User: The target is a bacterial EthD domain-containing protein, with this sequence: MIKVLLFVKRKDGLSREEFRARYESGHVPLAIAELEHLRRYARNFVRPVKGLPEPGFDVVTEFWFEDWEAWKATSAYALGETGRTLAEDEAVFMDRASMRFVVVDEHVSDVDAVRASASAGSA

The starting minibinder has this sequence: QEPRFSPLFYHFLFPVLFSEDPKHKKDFKEMLKLWAKEISKEYGVNVTAEDLEKELEKVKAKKTAAEVNMGDFFNVVLKVVKEKKGQ

Folding the sequences together gives this model.
Amino acid sequence: MIKVLLFVKRKDGLSREEFRARYESGHVPLAIAELEHLRRYARNFVRPVKGLPEPGFDVVTEFWFEDWEAWKATSAYALGETGRTLAEDEAVFMDRASMRFVVVDEHVSDVDAVRASASAGSA
Amino acid sequence: QEPRFSPLFYHFLFPVLFSEDPKHKKDFKEMLKLWAKEISKEYGVNVTAEDLEKELEKVKAKKTAAEVNMGDFFNVVLKVVKEKKGQ
Repeated sequence: MIKVLLFVKRKDGLSREEFRARYESGHVPLAIAELEHLRRYARNFVRPVKGLPEPGFDVVTEFWFEDWEAWKATSAYALGETGRTLAEDEAVFMDRASMRFVVVDEHVSDVDAVRASASAGSA
Repeated sequence: QEPRFSPLFYHFLFPVLFSEDPKHKKDFKEMLKLWAKEISKEYGVNVTAEDLEKELEKVKAKKTAAEVNMGDFFNVVLKVVKEKKGQ
């Protein structure tokens, strides 16, 4: 699996609620329809915490692709009409110039299994 | 005035730009040729992969992959196009 994180700031003049609603109702169905190689897709919208500074983005979007070749193929499609369609929709509600992205190695623990093993070992 | 390219293309391009794997470098050059072809079509100018690589190396010299944003890509495209139109 190739996993990519995309950090997105809302376009000036939008509330976070307007941004979330537009992303989920309009952009998500479009992105799924246009990106045939997308294996998993998640959005993590920032919840403001009183007393903490603003993080400089409003959502962290997660993309999963099967492997390097699937990601390369997606990138090639994104150069053409699919990319123009997505870019036009993004321009409605995203600050496109400020977007940042990283490729990550995802590590996940099975918390219950780890806890169970620790208890069994102490017995 | 923002170029109409998807961030998904740029997700591929910048990690590949920073990679030292020879297979990734081959894929990078292939993608630069495709990108140059699409930019040339979109803006009505003759942009080459070499033009793009030259500008991307300037970005690489100043930023890590985690620091790069879409604006850096937009600036590469717009700068190369401007130079081609102004010559």

How does it sit on the target?

Reply: All structures and binding outcomes here are computed predictions, not measurements. The binder's first helix lays L8, F9, H11 and F12 against a largely hydrophobic surface that includes target F63, W68, W71, L79 and F101. The loop before it reaches target R96 and E88. Helix 2 offers acidic side chains to target K72 and R84, while M70 and G71 in helix 4 form backbone hydrogen bonds with target M99 and A97.

User: The first trial is L34A, in the binder's helix 2. What happens?

Reply: L34A is predicted to be neutral, so the starting design remains the running best. The leucine only grazes target A76 and L79, and alanine still brushes the latter. Some neighbouring contacts shift, but the leucine appears to contribute little.

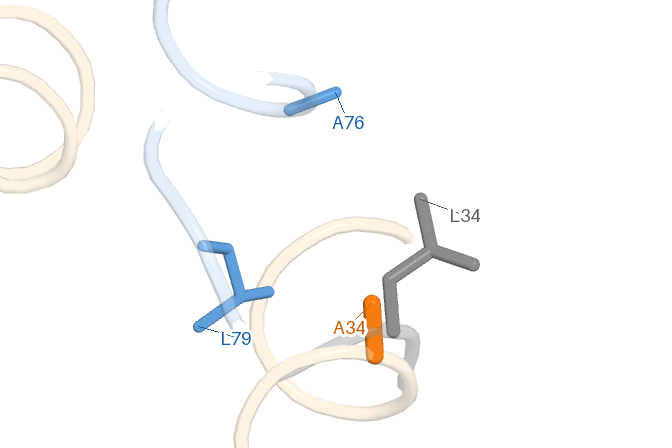
L34A beside target A76 and L79, with the old side chain gray, the new one orange and target residues blue. Throughout, dashed lines are the polar contacts of just the one model drawn; the text counts only contacts that most of the models share.

User: What about A66S, in a loop ahead of helix 4?

Reply: With A66S the design is predicted to bind better, and it becomes the running best. Alanine makes only glancing contact with target R100, whereas serine forms a backbone hydrogen bond with it. The small polar residue may help the loop settle against this target strand.

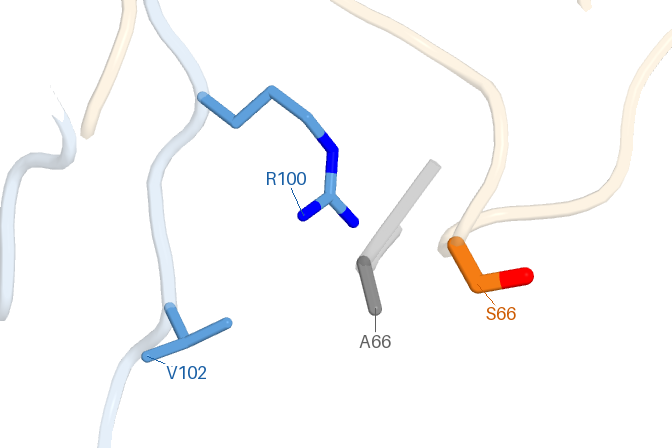
A66S with target R100 and V102.

User: With S66 in place, what does L34W do?

Reply: Predicted affinity is lower, and the mutation is dropped. Tryptophan rests on target A76 more fully than leucine does, but binder R4 stops packing against target R84 and E88, and binder Y10 leaves target F101. Since alanine is tolerated here, the likely problem is added bulk disturbing the fit elsewhere.

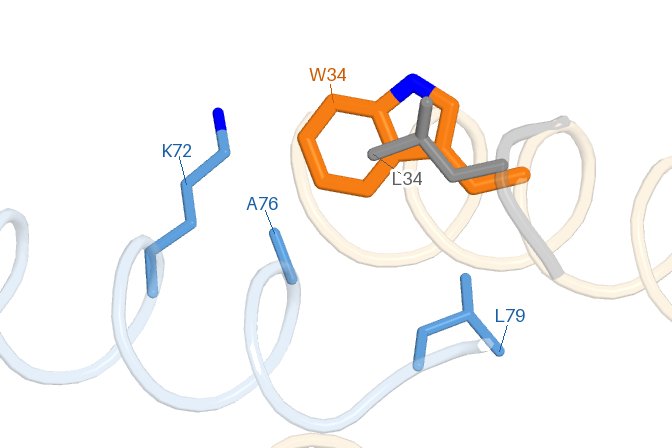
L34W with target K72, A76 and L79.

User: And its neighbour, W35I?

Reply: W35I is predicted to be deleterious, so tryptophan stays. Both side chains touch target L79, but with isoleucine other contacts rearrange, and binder H11 loses target F65. The broad ring may support helix 2 in a way the smaller, branched residue cannot.

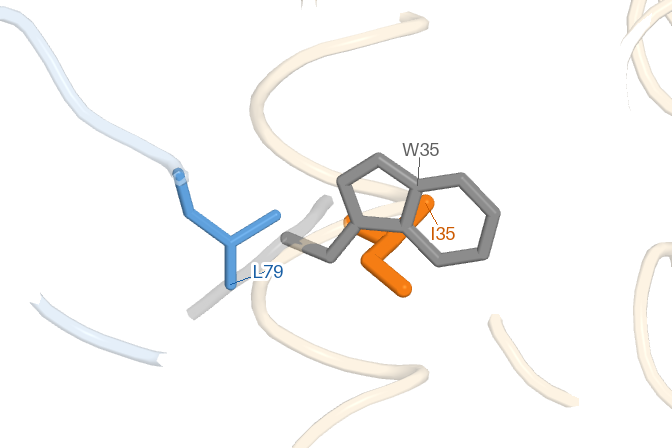
W35I beside target L79.

User: How does F74I fare, in helix 4?

Reply: This variant is predicted to bind worse and is set aside. Phenylalanine lies against target R96 and A97, while isoleucine only just reaches the latter. The ring's length and flat face seem to be what span the gap.

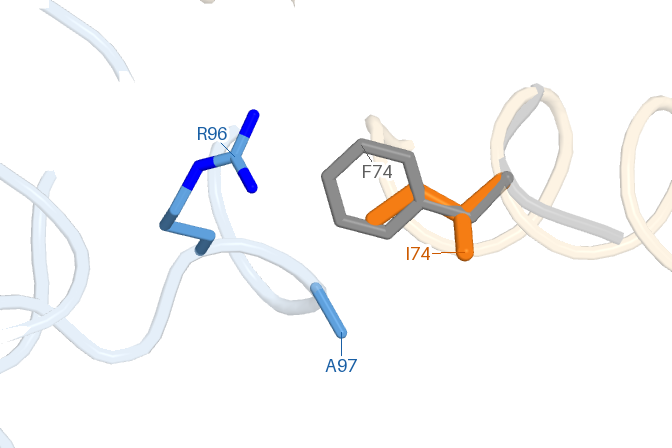
F74I with target R96 and A97.

User: E42R reverses a charge in helix 2. What is the result?

Reply: E42R is predicted to be beneficial and joins A66S in the running best. Glutamate forms a salt bridge with target R84. Arginine gives that up, but packs against the same residue and donates a hydrogen bond to the backbone of target L79. Binder E2 also gains packing with target R96. These gains apparently outweigh bringing two positive charges together.

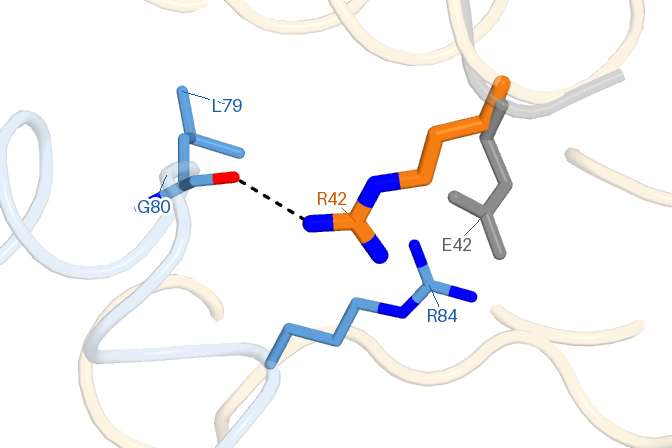
E42R with target L79, G80 and R84.

User: What does F5L do in the opening loop?

Reply: Predicted affinity is far lower, and F5 is retained. Phenylalanine contacts target L79 and makes a backbone hydrogen bond with target R96. With leucine, the binder cannot be placed reliably, so there are no new contacts to explain such a large effect.

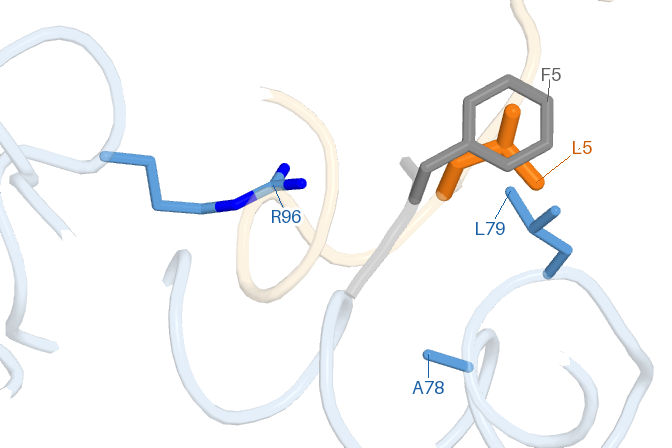
F5L with target A78, L79 and R96.

User: And S6D, one position along?

Reply: The S6D variant is predicted to bind far worse, so serine stays. Serine sits against target G83. Aspartate also touches target A78 and L86, but brings its negative charge near target E90, and binder R4 loses its salt bridge with target E88. Repulsion and the cost of partly burying a charge are plausible causes.

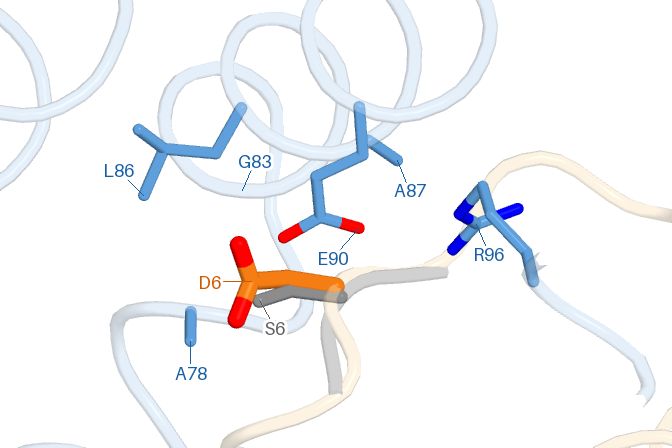
S6D with target residues including A78, G83, L86 and E90.

User: Moving into helix 1, what about F9I?

Reply: F9I is predicted to be strongly deleterious and is discarded. Phenylalanine leans on target L79 and has a backbone hydrogen bond with target S75. The variant has no dependable bound structure. Isoleucine branches close to the backbone and may fit this helix poorly, though that is only an inference.

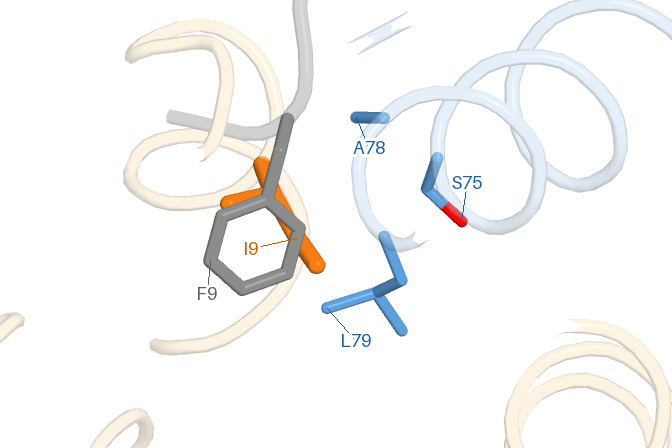
F9I with target S75, A78 and L79.

User: What happens with E2K, near the binder's N-terminus?

Reply: Predicted affinity is much lower, and the running best keeps E2. Glutamate packs against target R96 and forms a salt bridge with it, whereas lysine finds no lasting partner. Binder R4 also loses its bridge to target E88, suggesting that the original charge pair helps hold the whole loop.

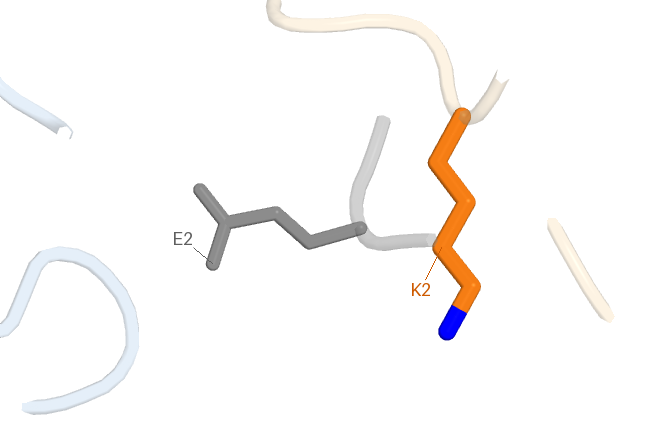
E2K, with the old binder laid onto the new pose and no target residue near enough to draw.

User: Back at position 9, how does F9M compare with the running best?

Reply: It is predicted to bind worse, so F9 remains. Methionine still reaches target L79, but the backbone hydrogen bond with target S75 passes to binder L8, and binder M70 loses its packing with target R96. The penalty is smaller than with isoleucine, perhaps because a flexible, unbranched chain imitates the ring's reach more closely.

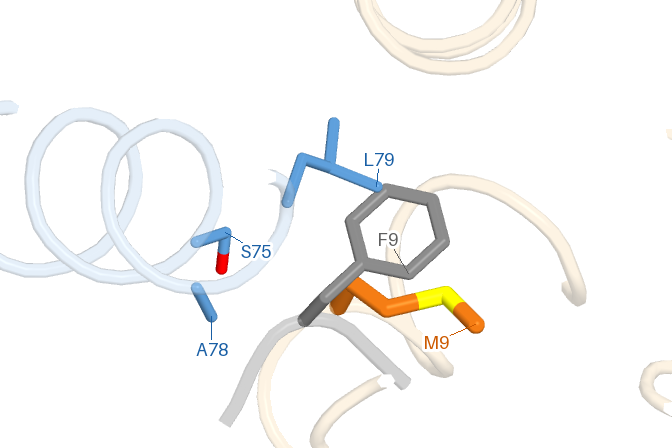
F9M with target S75, A78 and L79.

User: What does R42W do in helix 2?

Reply: R42W is predicted to be highly deleterious, and arginine is kept. Tryptophan still packs against target R84 and removes the like-charge pairing, but it loses the hydrogen bond to the backbone of target L79. Glutamate lacks that bond too, which suggests that it helps explain the preference for arginine.

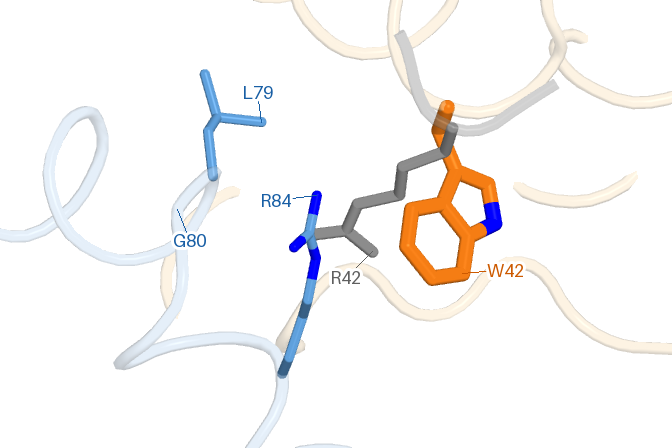
R42W with target L79, G80 and R84.

User: How about P15V, in helix 1?

Reply: Predicted affinity is higher, and P15V is carried forward with A66S and E42R. Proline touches target W71 and V103, while valine sits against both target tryptophans, W68 and W71. Binder H11 trades a hydrogen bond with target W71 for one with the backbone of target V102, and binder P7 gains target L6. Valine may suit the aromatic patch, and it restores a backbone NH that could steady the helix.

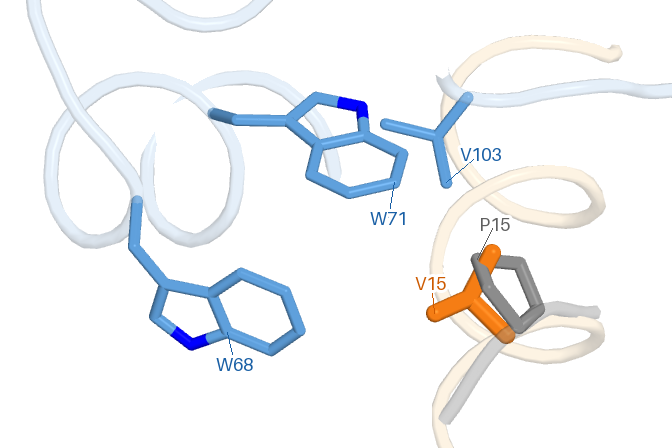
P15V with target W68, W71 and V103.

User: What is the outcome of F12D, in the same helix?

Reply: The design is predicted to bind far worse, so F12 stays. Phenylalanine nestles among target W68, W71, K72 and S75, and with aspartate no trustworthy placement emerges. A short, charged side chain probably leaves that space unfilled and is costly to strip of water.

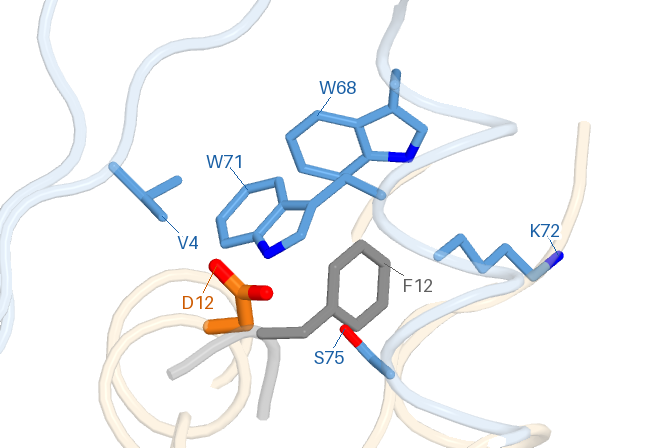
F12D laid onto the earlier design's pose, with target V4, W68, W71, K72 and S75.

User: And H11M, next to it?

Reply: H11M is predicted to be neutral, leaving the running best as it is. Histidine contacts target V4, L6, W71, F101 and V102, and hydrogen bonds to the backbone of the last. Methionine keeps target V4 and F101 and adds target F63. Its hydrophobic packing may make up for the missing bond.

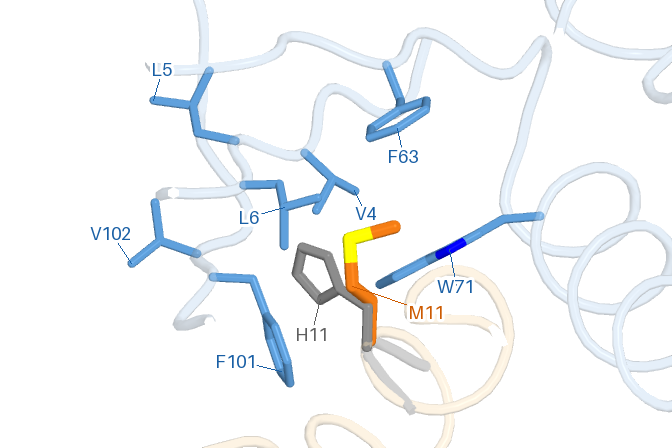
H11M with target residues including V4, F63, F101 and V102.

User: Returning to the opening loop, what does F5D do?

Reply: Predicted affinity is about unchanged, and the mutation is not adopted. Aspartate loses the contact with target L79 but preserves the backbone hydrogen bond with target R96. The ring therefore looks dispensable, at least in this running best. The contacts do not explain why leucine, tried on an earlier one, fares so much worse.

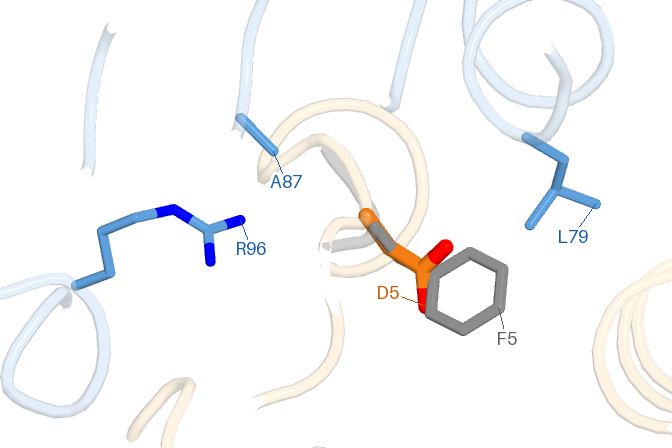
F5D with target L79, A87 and R96.

User: What about P7W, at the start of helix 1?

Reply: P7W is predicted to be deleterious, so proline stays. Proline fits against target L6, E90, M99 and F101. Tryptophan reaches target V4 and F63 and hydrogen bonds with target E90, but its neighbours give ground: binder L8 loses target F63, binder Y10 loses target F101, and binder H11 loses its bond to target V102. The large ring seems to gain contacts at their expense.

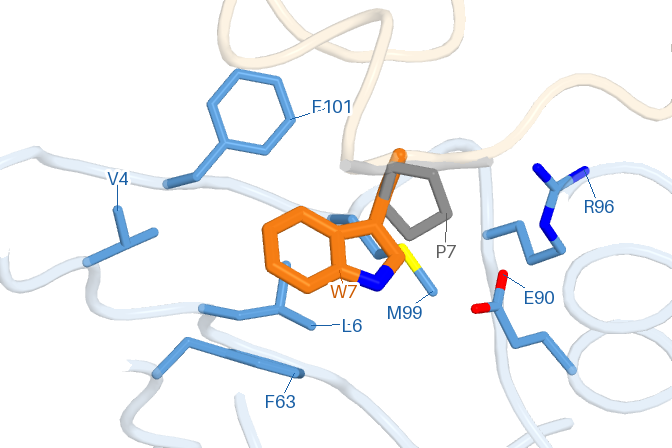
P7W with target residues including V4, L6, F63, E90 and M99.

User: How does Y10M fare, in that same helix?

Reply: It is predicted to bind about as well as the running best, which keeps Y10. Both tyrosine and methionine rest on target F101, so this contact appears not to require an aromatic ring or a hydroxyl.

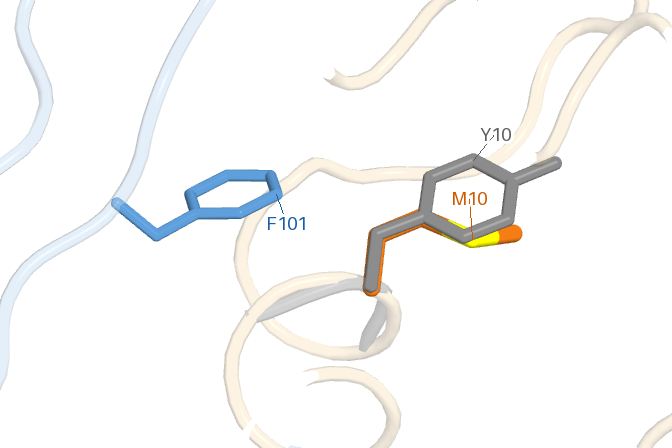
Y10M beside target F101.

User: Which design is best overall?

Reply: The one carrying A66S+E42R+P15V. It is predicted to bind far better than the starting design, and its interface is modelled with confidence.

Its sequence is: QEPRFSPLFYHFLFVVLFSEDPKHKKDFKEMLKLWAKEISKRYGVNVTAEDLEKELEKVKAKKTASEVNMGDFFNVVLKVVKEKKGQ

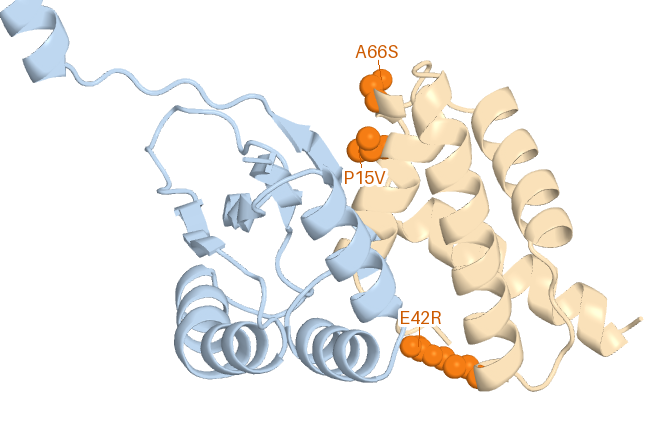
The final complex, with the target pale blue, the binder pale orange and side chains that differ from the start as orange spheres.

User: What does this target want from a binder?

Reply: The predictions favor a hydrophobic face on helix 1, with binder F9 on target L79 and binder F12 and V15 against target W68 and W71. Aromatic rings are also preferred over isoleucine at binder positions 35 and 74. Around that core, they favor specific polar contacts: binder E2 paired with target R96, binder R42 reaching the backbone of target L79 and G80, and binder S66 making a backbone hydrogen bond with target R100.

Binder positions 10 and 11 tolerate methionine, and 34 tolerates alanine. Position 5 calls for caution, as it accepts aspartate but not leucine. The predictions argue against aspartate at binder positions 6 and 12, lysine at 2, isoleucine or methionine at 9, and tryptophan at 7, 34 or 42, where its bulk comes with lost contacts elsewhere.